# Fitting a helical minibinder to an anti-sigma factor antagonist

How do you cover a greasy patch of protein while satisfying the polar groups in and around it? That was the problem posed by this site on an anti-sigma factor antagonist from Lachnospiraceae, where methionines and valines lay among serines and arginines. Every structure and every effect on binding here came from a computer prediction, and none was measured.

Here is the target: MDNRVWVKDAVMTIRLPEEVDHFVADRLREEAGEILVERNVREVVFDFRKTVFMDSSGIGLVMGRFREMELIGGKVRAVHVGERMRRILVMSGVTRVIEVEEEKTWK

And here is the starting binder, 81 residues long: MEEKAKKKLLEFIEKIEKAKSASEVFDEGLKYQRWFKDNGYDKLFEKLNKAFFNFVYNQYKGQEAVKELARGLKEVYEEEN

Modelled complex:
């Protein structure tokens, strides 16, 4: 079963699609919320490997999970972040509080 | 503050005050942040980025967050003049 949100070893991974608008953000927020009620989660990882754009709703999803993890001393990371998405995270200031791992380049 | 940067910051403040949604504020903020960065206003960018991130962090508060951003941008303007 291919889910966009799953938990393994207390790490919840959210695999983001190419563009994250309010519809996508609402769906992912609900899915993550259901899991968080049922599972012990100490870290949230946002996987940006497919993601090239987020609007304010997508950023809101990321910041909402950050606020929740902050309350319990958990962590939030952004992984596989491409150049364009990195600029959005920097310009919005999100990189001030969330660790960003850039996408590896094989060159 | 250089006159070019002063005018651009006043434009930014006006756009925020006239914005009809938090989404519009976010989009305008990204554009102005990029402009300051691209034009070499690194110190000003950092101050504005802190204020803008406060909006980003609190955007779930709706119009209250927009008002706080406008206030924060005006404070930066006054500090730089």
């Amino acid at each position: 079963m291919d889910n966009r949100v799953w938990v393994k070893d207390a790490v919840m991974t959210i695999r983001l699609p190419e563009e994250v608008d309010h519809f996508v953000a609402d769906r992912l927020r609900e899915e993550a919320g259901e899991i968080l009620v049922e599972r012990n989660v100490r870290e949230v990882v946002f996987d940006f490997r497919k993601t090239v754009f987020m609007d304010s709703s997508g950023i809101g999803l990321v910041m909402g999970r950050f606020r929740e993890m902050e309350l319990i001393g958990g962590k939030v990371r952004a992984v596989h972040v491409g150049e364009r998405m990195r600029r959005i995270l920097v310009m919005s200031g999100v990189t001030r509080v969330i660790e960003v791992e850039e996408e590896k380049t094989w060159k | 503050m250089e006159e070019k940067a002063k005018k651009k910051l006043l434009e930014f403040i006006e756009k925020i005050e006239k914005a009809k949604s938090a989404s519009e504020v976010f989009d305008e903020g990204l554009k102005y942040q990029r402009w300051f960065k691209d034009n070499g206003y690194d110190k000003l960018f950092e101050k504005l980025n802190k204020a803008f991130f406060n909006f980003v962090y609190n955007q779930y508060k709706g119009q209250e967050a927009v008002k706080e951003l406008a206030r924060g941008l005006k404070e930066v303007y006054e500090e730089e003049n």

The binder faced the target with its second and third helices. Each step mutated the working design, meaning the best binder so far, and was judged against it.

## Opposite the target's Ser56, Arg96 and Arg67

Scoring the first step, serine 23 to histidine with phenylalanine 26 to aspartate, suggested far poorer binding. On helix 2, Ser23 had grazed the target's Ser56, while Phe26 had covered its Ser56, Ile59 and Ser92. The variant could not be placed reliably. Trading a ring for a charge beside isoleucine was a plausible cause, though the two mutations were not separated.

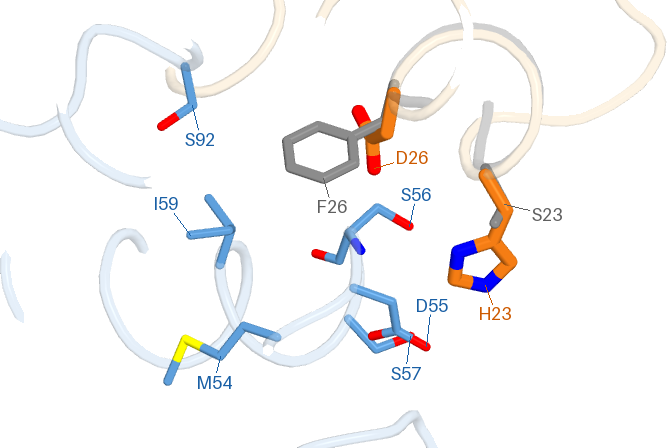
Serine 23 to histidine and phenylalanine 26 to aspartate, overlaid on the earlier pose, with old side chains gray, new ones orange and target residues, including Ser56, Ile59 and Ser92, blue. Dashes in these pictures mark polar contacts in a single prediction; the text counts only contacts that most of the models share.

If glutamate 46 went to alanine, the complex was predicted to form much less readily. From helix 3, Glu46 had held the target's Arg96 through a salt bridge and a backbone hydrogen bond. With alanine no dependable pose emerged, probably because a methyl group cannot pair with a charge.

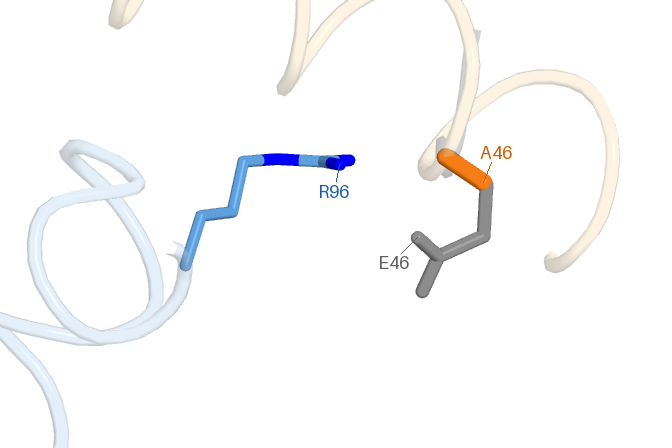
Glutamate 46 to alanine, overlaid on the earlier pose beside the target's Arg96.

Computation gave much weaker binding for tyrosine 57 to lysine. This helix 3 tyrosine had lain across the target's Met63, Phe66 and Arg67, hydrogen bonding to Glu70 and, through its own backbone, to Arg67. Lysine left the docking uncertain, perhaps because it gave up the ring and brought positive charge toward an arginine.

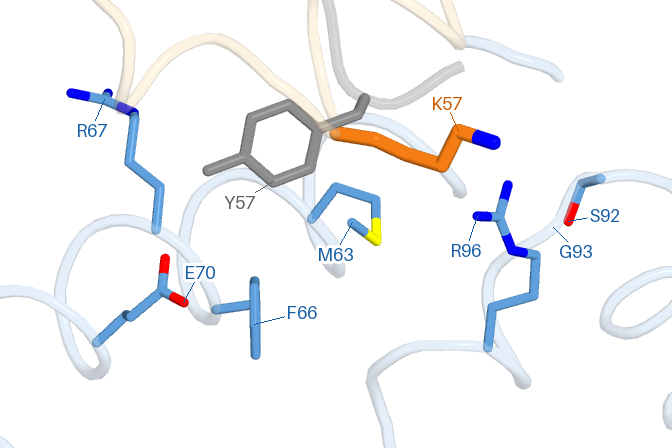
Tyrosine 57 to lysine, with the target's Met63, Phe66, Arg67 and Glu70.

Scoring phenylalanine 53 to tyrosine with tyrosine 57 to aspartate pointed to far poorer binding. The binder's Phe53, a turn from Tyr57, had rested against the target's Met63, Gly93, Val94, Arg96 and Val97. No convincing complex remained. Both mutations added polarity over nonpolar surface, so either could have been responsible.

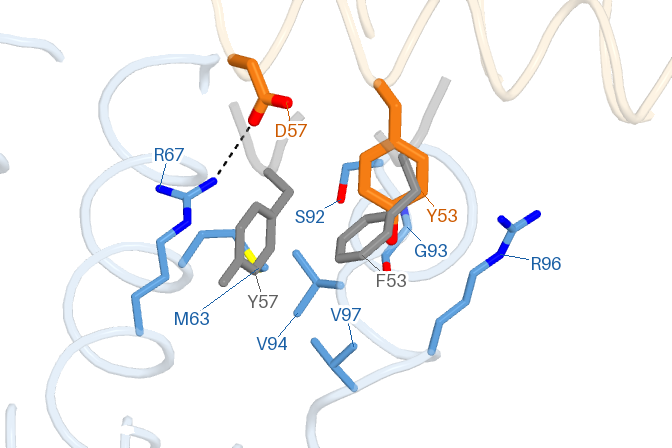
Phenylalanine 53 to tyrosine and tyrosine 57 to aspartate, near the target's Met63, Arg67, Val94 and Val97.

## The target's Met91 and Ser92, and the rim beyond

If leucine 30 changed to isoleucine, the complex was expected to form more readily. Both residues reached from helix 2 to the target's Met91 and Ser92, so the contacts did not explain the gain. Isoleucine branches closer to the backbone and may simply have fitted more snugly. Ile30 entered the working design.

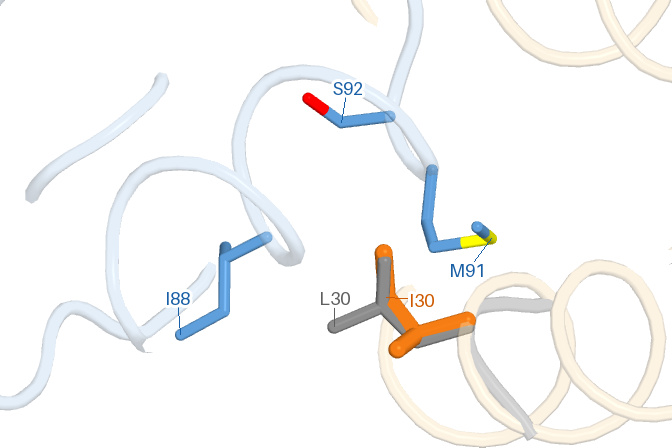
Leucine 30 to isoleucine, facing the target's Ile88, Met91 and Ser92.

For glutamine 59 to methionine with tyrosine 60 to aspartate, computed binding was much weaker. At the end of helix 3, Gln59 had hydrogen bonded to the backbone of the target's Ser56, and Tyr60 had leaned on the target's Arg67. The variant had no trustworthy pose, and we cannot divide the cost between the amide and the ring.

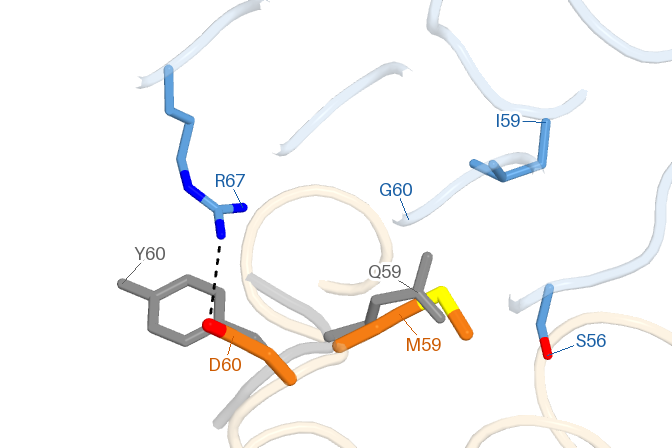
Glutamine 59 to methionine and tyrosine 60 to aspartate, with the target's Ser56 and Arg67.

Scoring isoleucine 30 to valine suggested far poorer binding. The binder's Ile30 had touched the target's Met91 and Ser92, whereas the valine variant found no reliable seat. Valine keeps the branching but is one carbon smaller, which hinted that this position needed the extra reach.

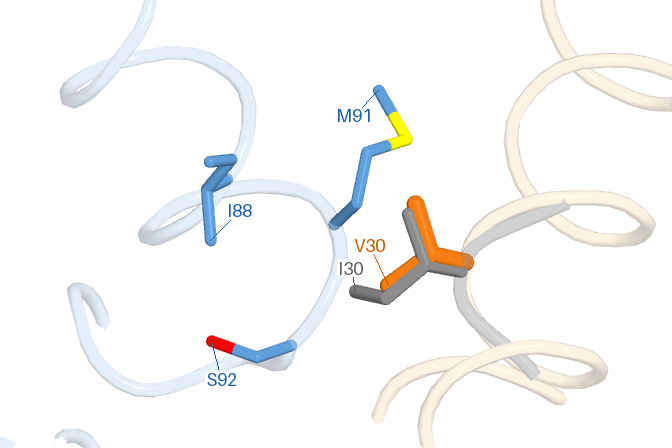
Isoleucine 30 to valine, overlaid on the earlier pose by the target's Met91 and Ser92.

If asparagine 49 was mutated to methionine, the complex was predicted to assemble much less readily. On helix 3, Asn49 had hydrogen bonded to the target's Arg96 and to the backbone of its Val90 and Met91. With methionine the placement became doubtful, plausibly because those polar groups lost their partner.

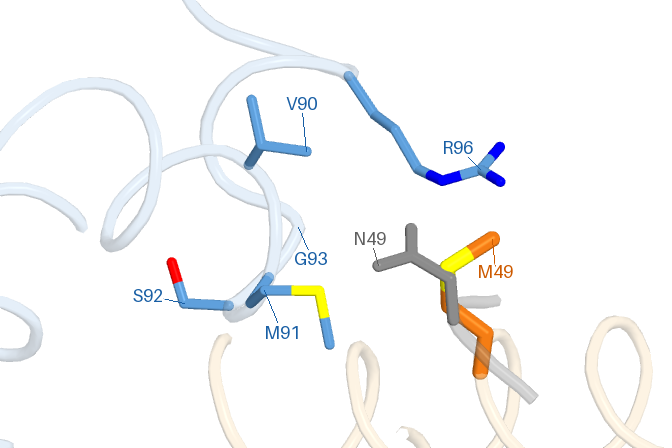
Asparagine 49 to methionine, with the target's Val90, Met91 and Arg96.

Arginine 34 to phenylalanine with valine 56 to methionine was computed to bind much more weakly. On helix 2, Phe34 removed a positive charge near the target's Arg87 and lay against that arginine and Met91. On helix 3, Met56 met the target's Ile59, where valine had met Ser92. The binder's Gln33 gained a hydrogen bond to the target's Met91 backbone, but binder residues Phe26 and Ile30 lost the target's Ser92, and binder residue Phe52 lost Met91. Perhaps the new side chains disturbed their neighbours' fit.

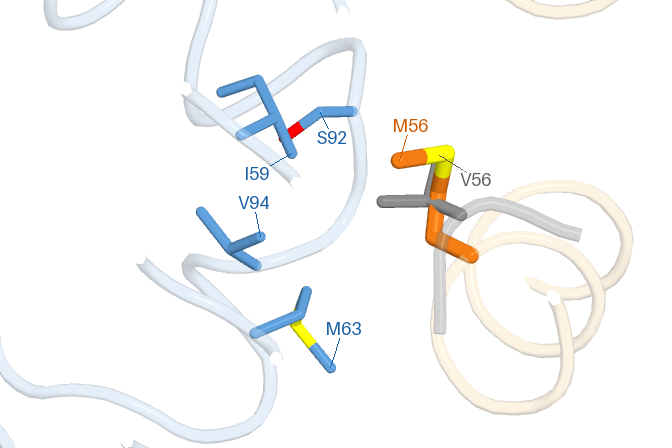
Valine 56 to methionine, among the target's Ile59, Met63, Ser92 and Val94.

Scoring phenylalanine 52 to tyrosine indicated far poorer binding. This helix 3 ring had sat against the target's Met91 and Ser92, and one added hydroxyl left no credible pose. There may have been neither room nor a partner for that oxygen.

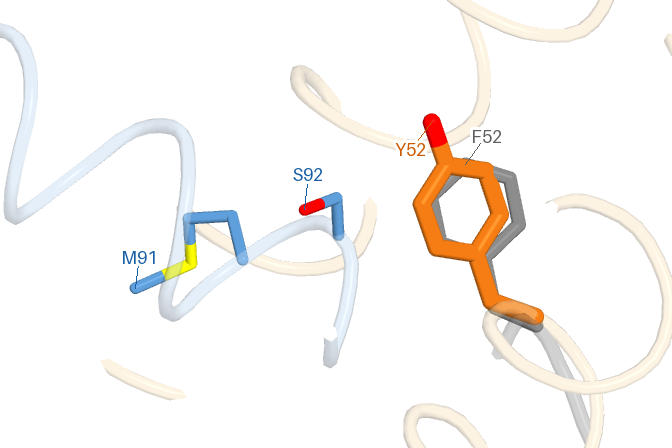
Phenylalanine 52 to tyrosine, overlaid on the earlier pose at the target's Met91 and Ser92.

## Along helix 3 and the target's arginines

If glutamate 46 went to glutamine and tyrosine 60 to glutamate, the complex was expected to form much less readily. The binder's Glu46 had paired with the target's Arg96, and the binder's Tyr60 with the target's Arg67. You might imagine a new glutamate suiting Arg67, yet the variant could not be positioned with confidence. Either the lost charge or the lost ring could have mattered.

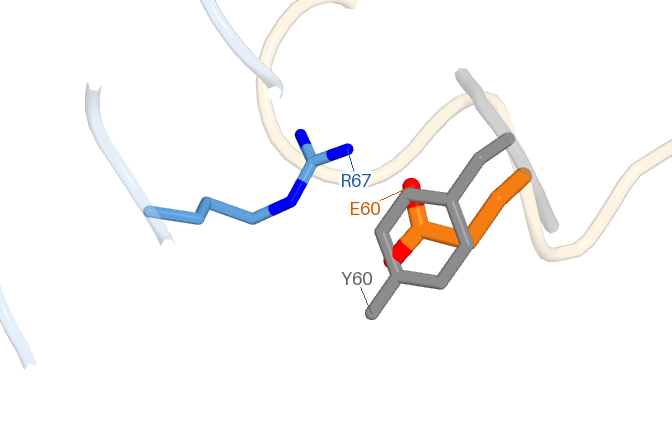
Tyrosine 60 to glutamate, overlaid on the earlier pose beside the target's Arg67.

The calculation for isoleucine 30 to phenylalanine with tyrosine 57 to valine gave much weaker binding. The binder's Phe30 added the target's Ile88 to Met91 and Ser92, but Val57 only brushed the target's Arg67, losing tyrosine's broad contact and hydrogen bonds. The binder's Phe26 also left the target's Ser92, and the binder's Lys37 and Phe52 left Met91. I would suspect the missing tyrosine, though crowding by Phe30 was possible too.

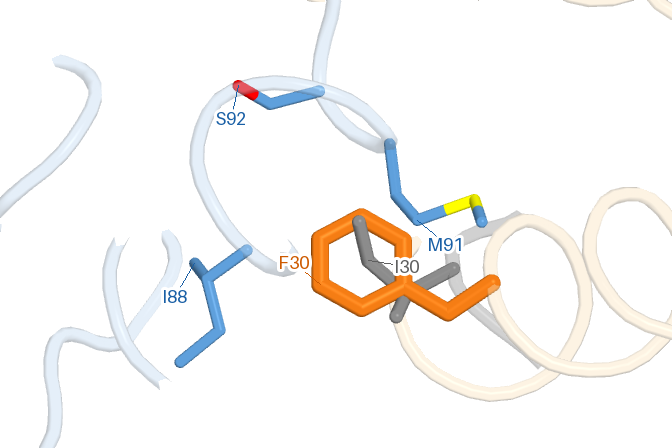
Isoleucine 30 to phenylalanine, facing the target's Ile88, Met91 and Ser92.

Scoring glutamine 59 to aspartate suggested far poorer binding. The binder's glutamine had hydrogen bonded to the target's Ser56 backbone, and aspartate yielded no well-defined complex. A short, charged side chain may have been too costly to pull out of water here.

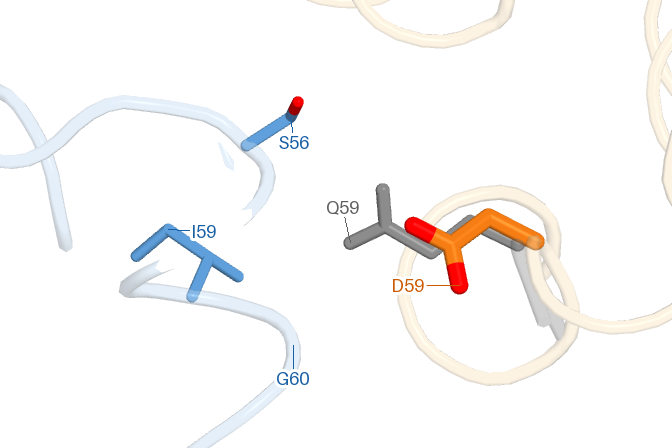
Glutamine 59 to aspartate, overlaid on the earlier pose near the target's Ser56, Ile59 and Gly60.

If arginine 34 went to glutamate and phenylalanine 53 to leucine, the complex was predicted to form more readily. The binder's Glu34 replaced a like-charge encounter with a salt bridge to the target's Arg87, and also touched Met91. Leu53 kept the target's Gly93, Arg96 and Val97 but gave up Met63 and Val94. Elsewhere on the binder, Gln33 gained a hydrogen bond to the target's Met91 backbone, Phe52 lost that methionine, and Lys50 came near the target's Arg96. Charge pairing was an appealing explanation, although it was not isolated. Both mutations were carried forward.

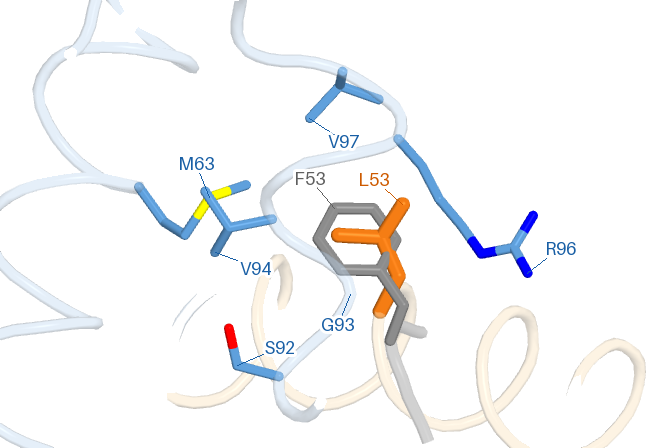
Phenylalanine 53 to leucine, with the target's Met63, Gly93, Arg96 and Val97.

For lysine 50 to asparagine with leucine 53 to isoleucine, modelled binding was much weaker. The binder's Lys50 had lain along the target's Arg96 despite their like charges, and asparagine scarcely reached it. Ile53 kept leucine's partners. Lost contact at position 50 or altered shape at 53 may have outweighed any relief from repulsion.

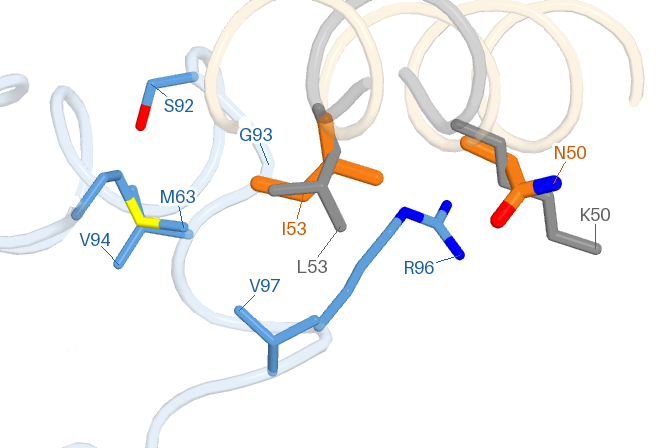
Lysine 50 to asparagine and leucine 53 to isoleucine, near the target's Gly93, Arg96 and Val97.

## Around the target's Ser56

Scoring lysine 20 to arginine with phenylalanine 26 to tyrosine pointed to far poorer binding. Position 20, in a binder loop, made no lasting target contact with either residue. The binder's Phe26 had covered the target's Asp55, Ser56, Ile59 and Ser92, whereas Tyr26 met Met91 instead, and the binder's Lys50 no longer had its charge near the target's Arg96. That suggested a shifted pose, whose cause the contacts did not reveal.

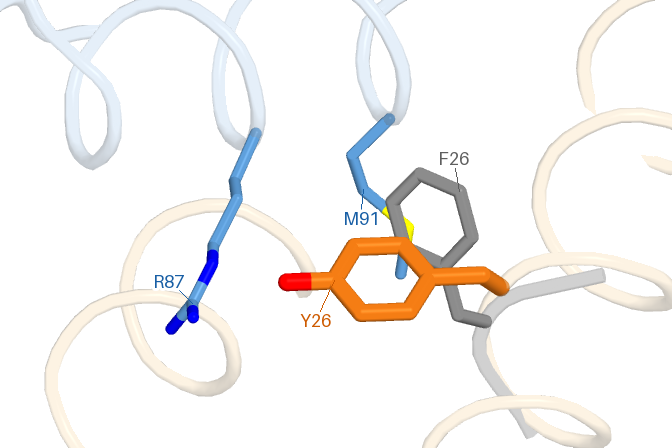
Phenylalanine 26 to tyrosine, with the old binder overlaid on the new pose near the target's Arg87 and Met91.

If lysine 37 changed to tyrosine and glutamine 59 to leucine, the complex was expected to assemble more readily. On helix 2, Tyr37 kept lysine's contact with the target's Met91, offering an aromatic face of the kind methionine often favors. The binder's Leu59 nestled against the target's Ser56 without glutamine's hydrogen bond, so that bond appeared dispensable. Either mutation might have supplied the gain, and both joined the working design.

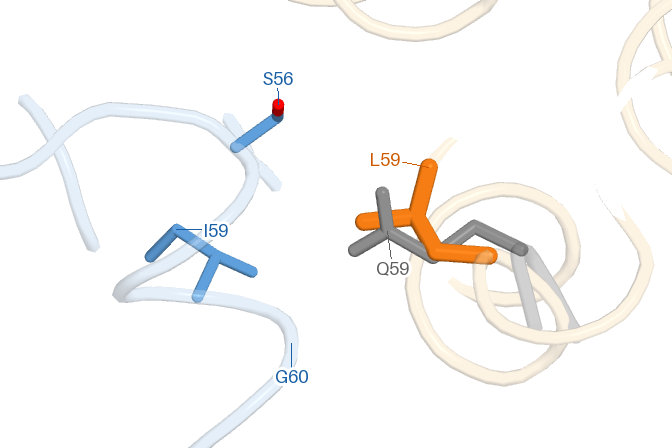
Glutamine 59 to leucine, beside the target's Ser56, Ile59 and Gly60.

Computed on its own, phenylalanine 26 to tyrosine left binding about the same. The binder's new ring stayed on the target's Asp55, Ser56 and Ile59, though it lost Ser92. The earlier setback with this tyrosine may therefore have depended on the accompanying Arg20 or on the older binder sequence. The working design kept Phe26.

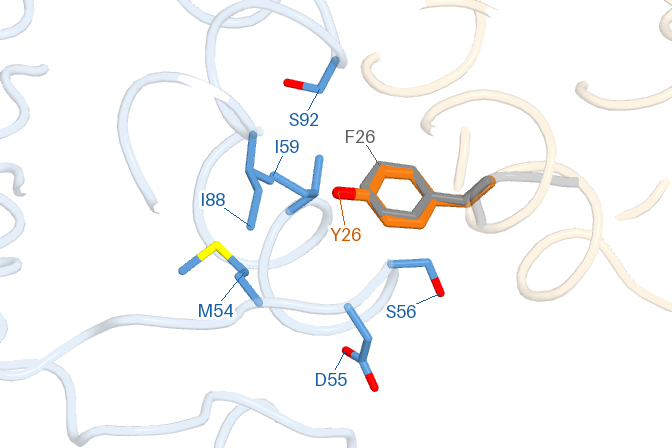
Phenylalanine 26 to tyrosine, with the target's Asp55, Ser56, Ile59 and Ser92.

Scoring leucine 59 to isoleucine suggested essentially unchanged binding. The binder's leucine had rested on the target's Ser56, while isoleucine only skimmed Ser56 and Gly60. This edge seemed to accept either shape, and Leu59 stayed.

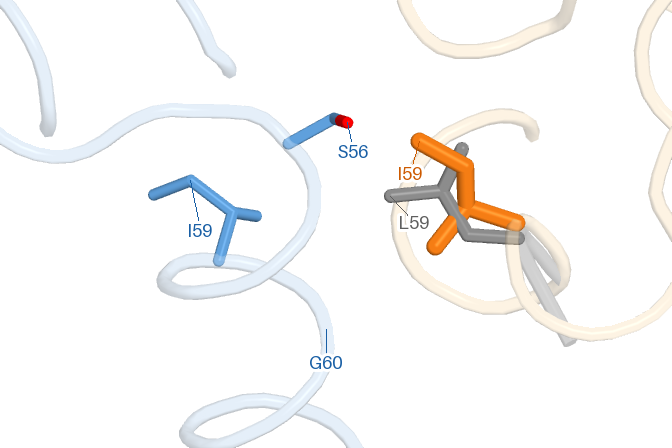
Leucine 59 to isoleucine, beside the target's Ser56, Ile59 and Gly60.

## The interface as a whole

The best design carried Ile30, Glu34, Tyr37, Leu53 and Leu59. It was predicted to bind far better than the start, with a confidently modelled interface.

Here is its sequence: MEEKAKKKLLEFIEKIEKAKSASEVFDEGIKYQEWFYDNGYDKLFEKLNKAFLNFVYNLYKGQEAVKELARGLKEVYEEEN

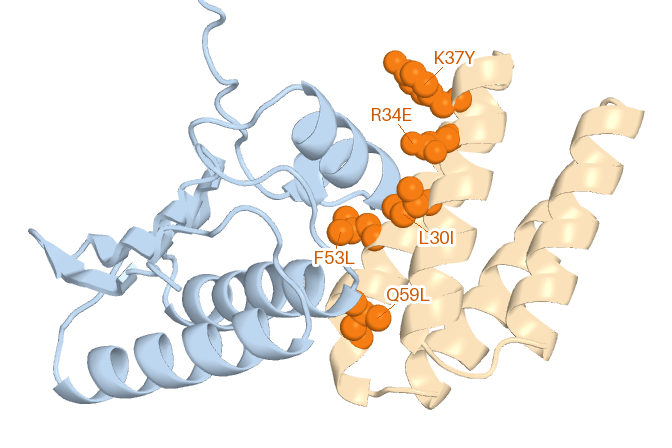
The final complex, with the target pale blue, the binder pale orange and side chains that differ from the start as orange spheres.

So what did this target want? The predictions favored a largely nonpolar cradle for its Met91 and Ser92, built from the binder's Ile30, Tyr37, Phe45 and Phe52. Isoleucine outdid both leucine and valine at binder position 30, and phenylalanine outdid tyrosine at 52. Beside that cradle, they favored the amide of Asn49, which hydrogen bonded to the target's backbone.

Around it, the favored design matched arginines with acids: the binder's Glu46 for the target's Arg96, and the binder's Glu34 and Asp38 for Arg87. The target's Arg67 instead received rings, from Tyr57 and Tyr60. Toward the target's Ser56, the binder could use phenylalanine or tyrosine at 26 and leucine or isoleucine at 59, while Leu53 served by the target's Val97. Remember that the gains at 34 and 53, and at 37 and 59, came only as pairs.

The predictions argued against shortening the binder's Ile30, adding a hydroxyl at 52, removing the acid at 46 or the amide at 49, giving up Tyr57, and placing aspartate at 59. They favored closely fitted nonpolar side chains at the centre, with the surrounding polar partnerships preserved.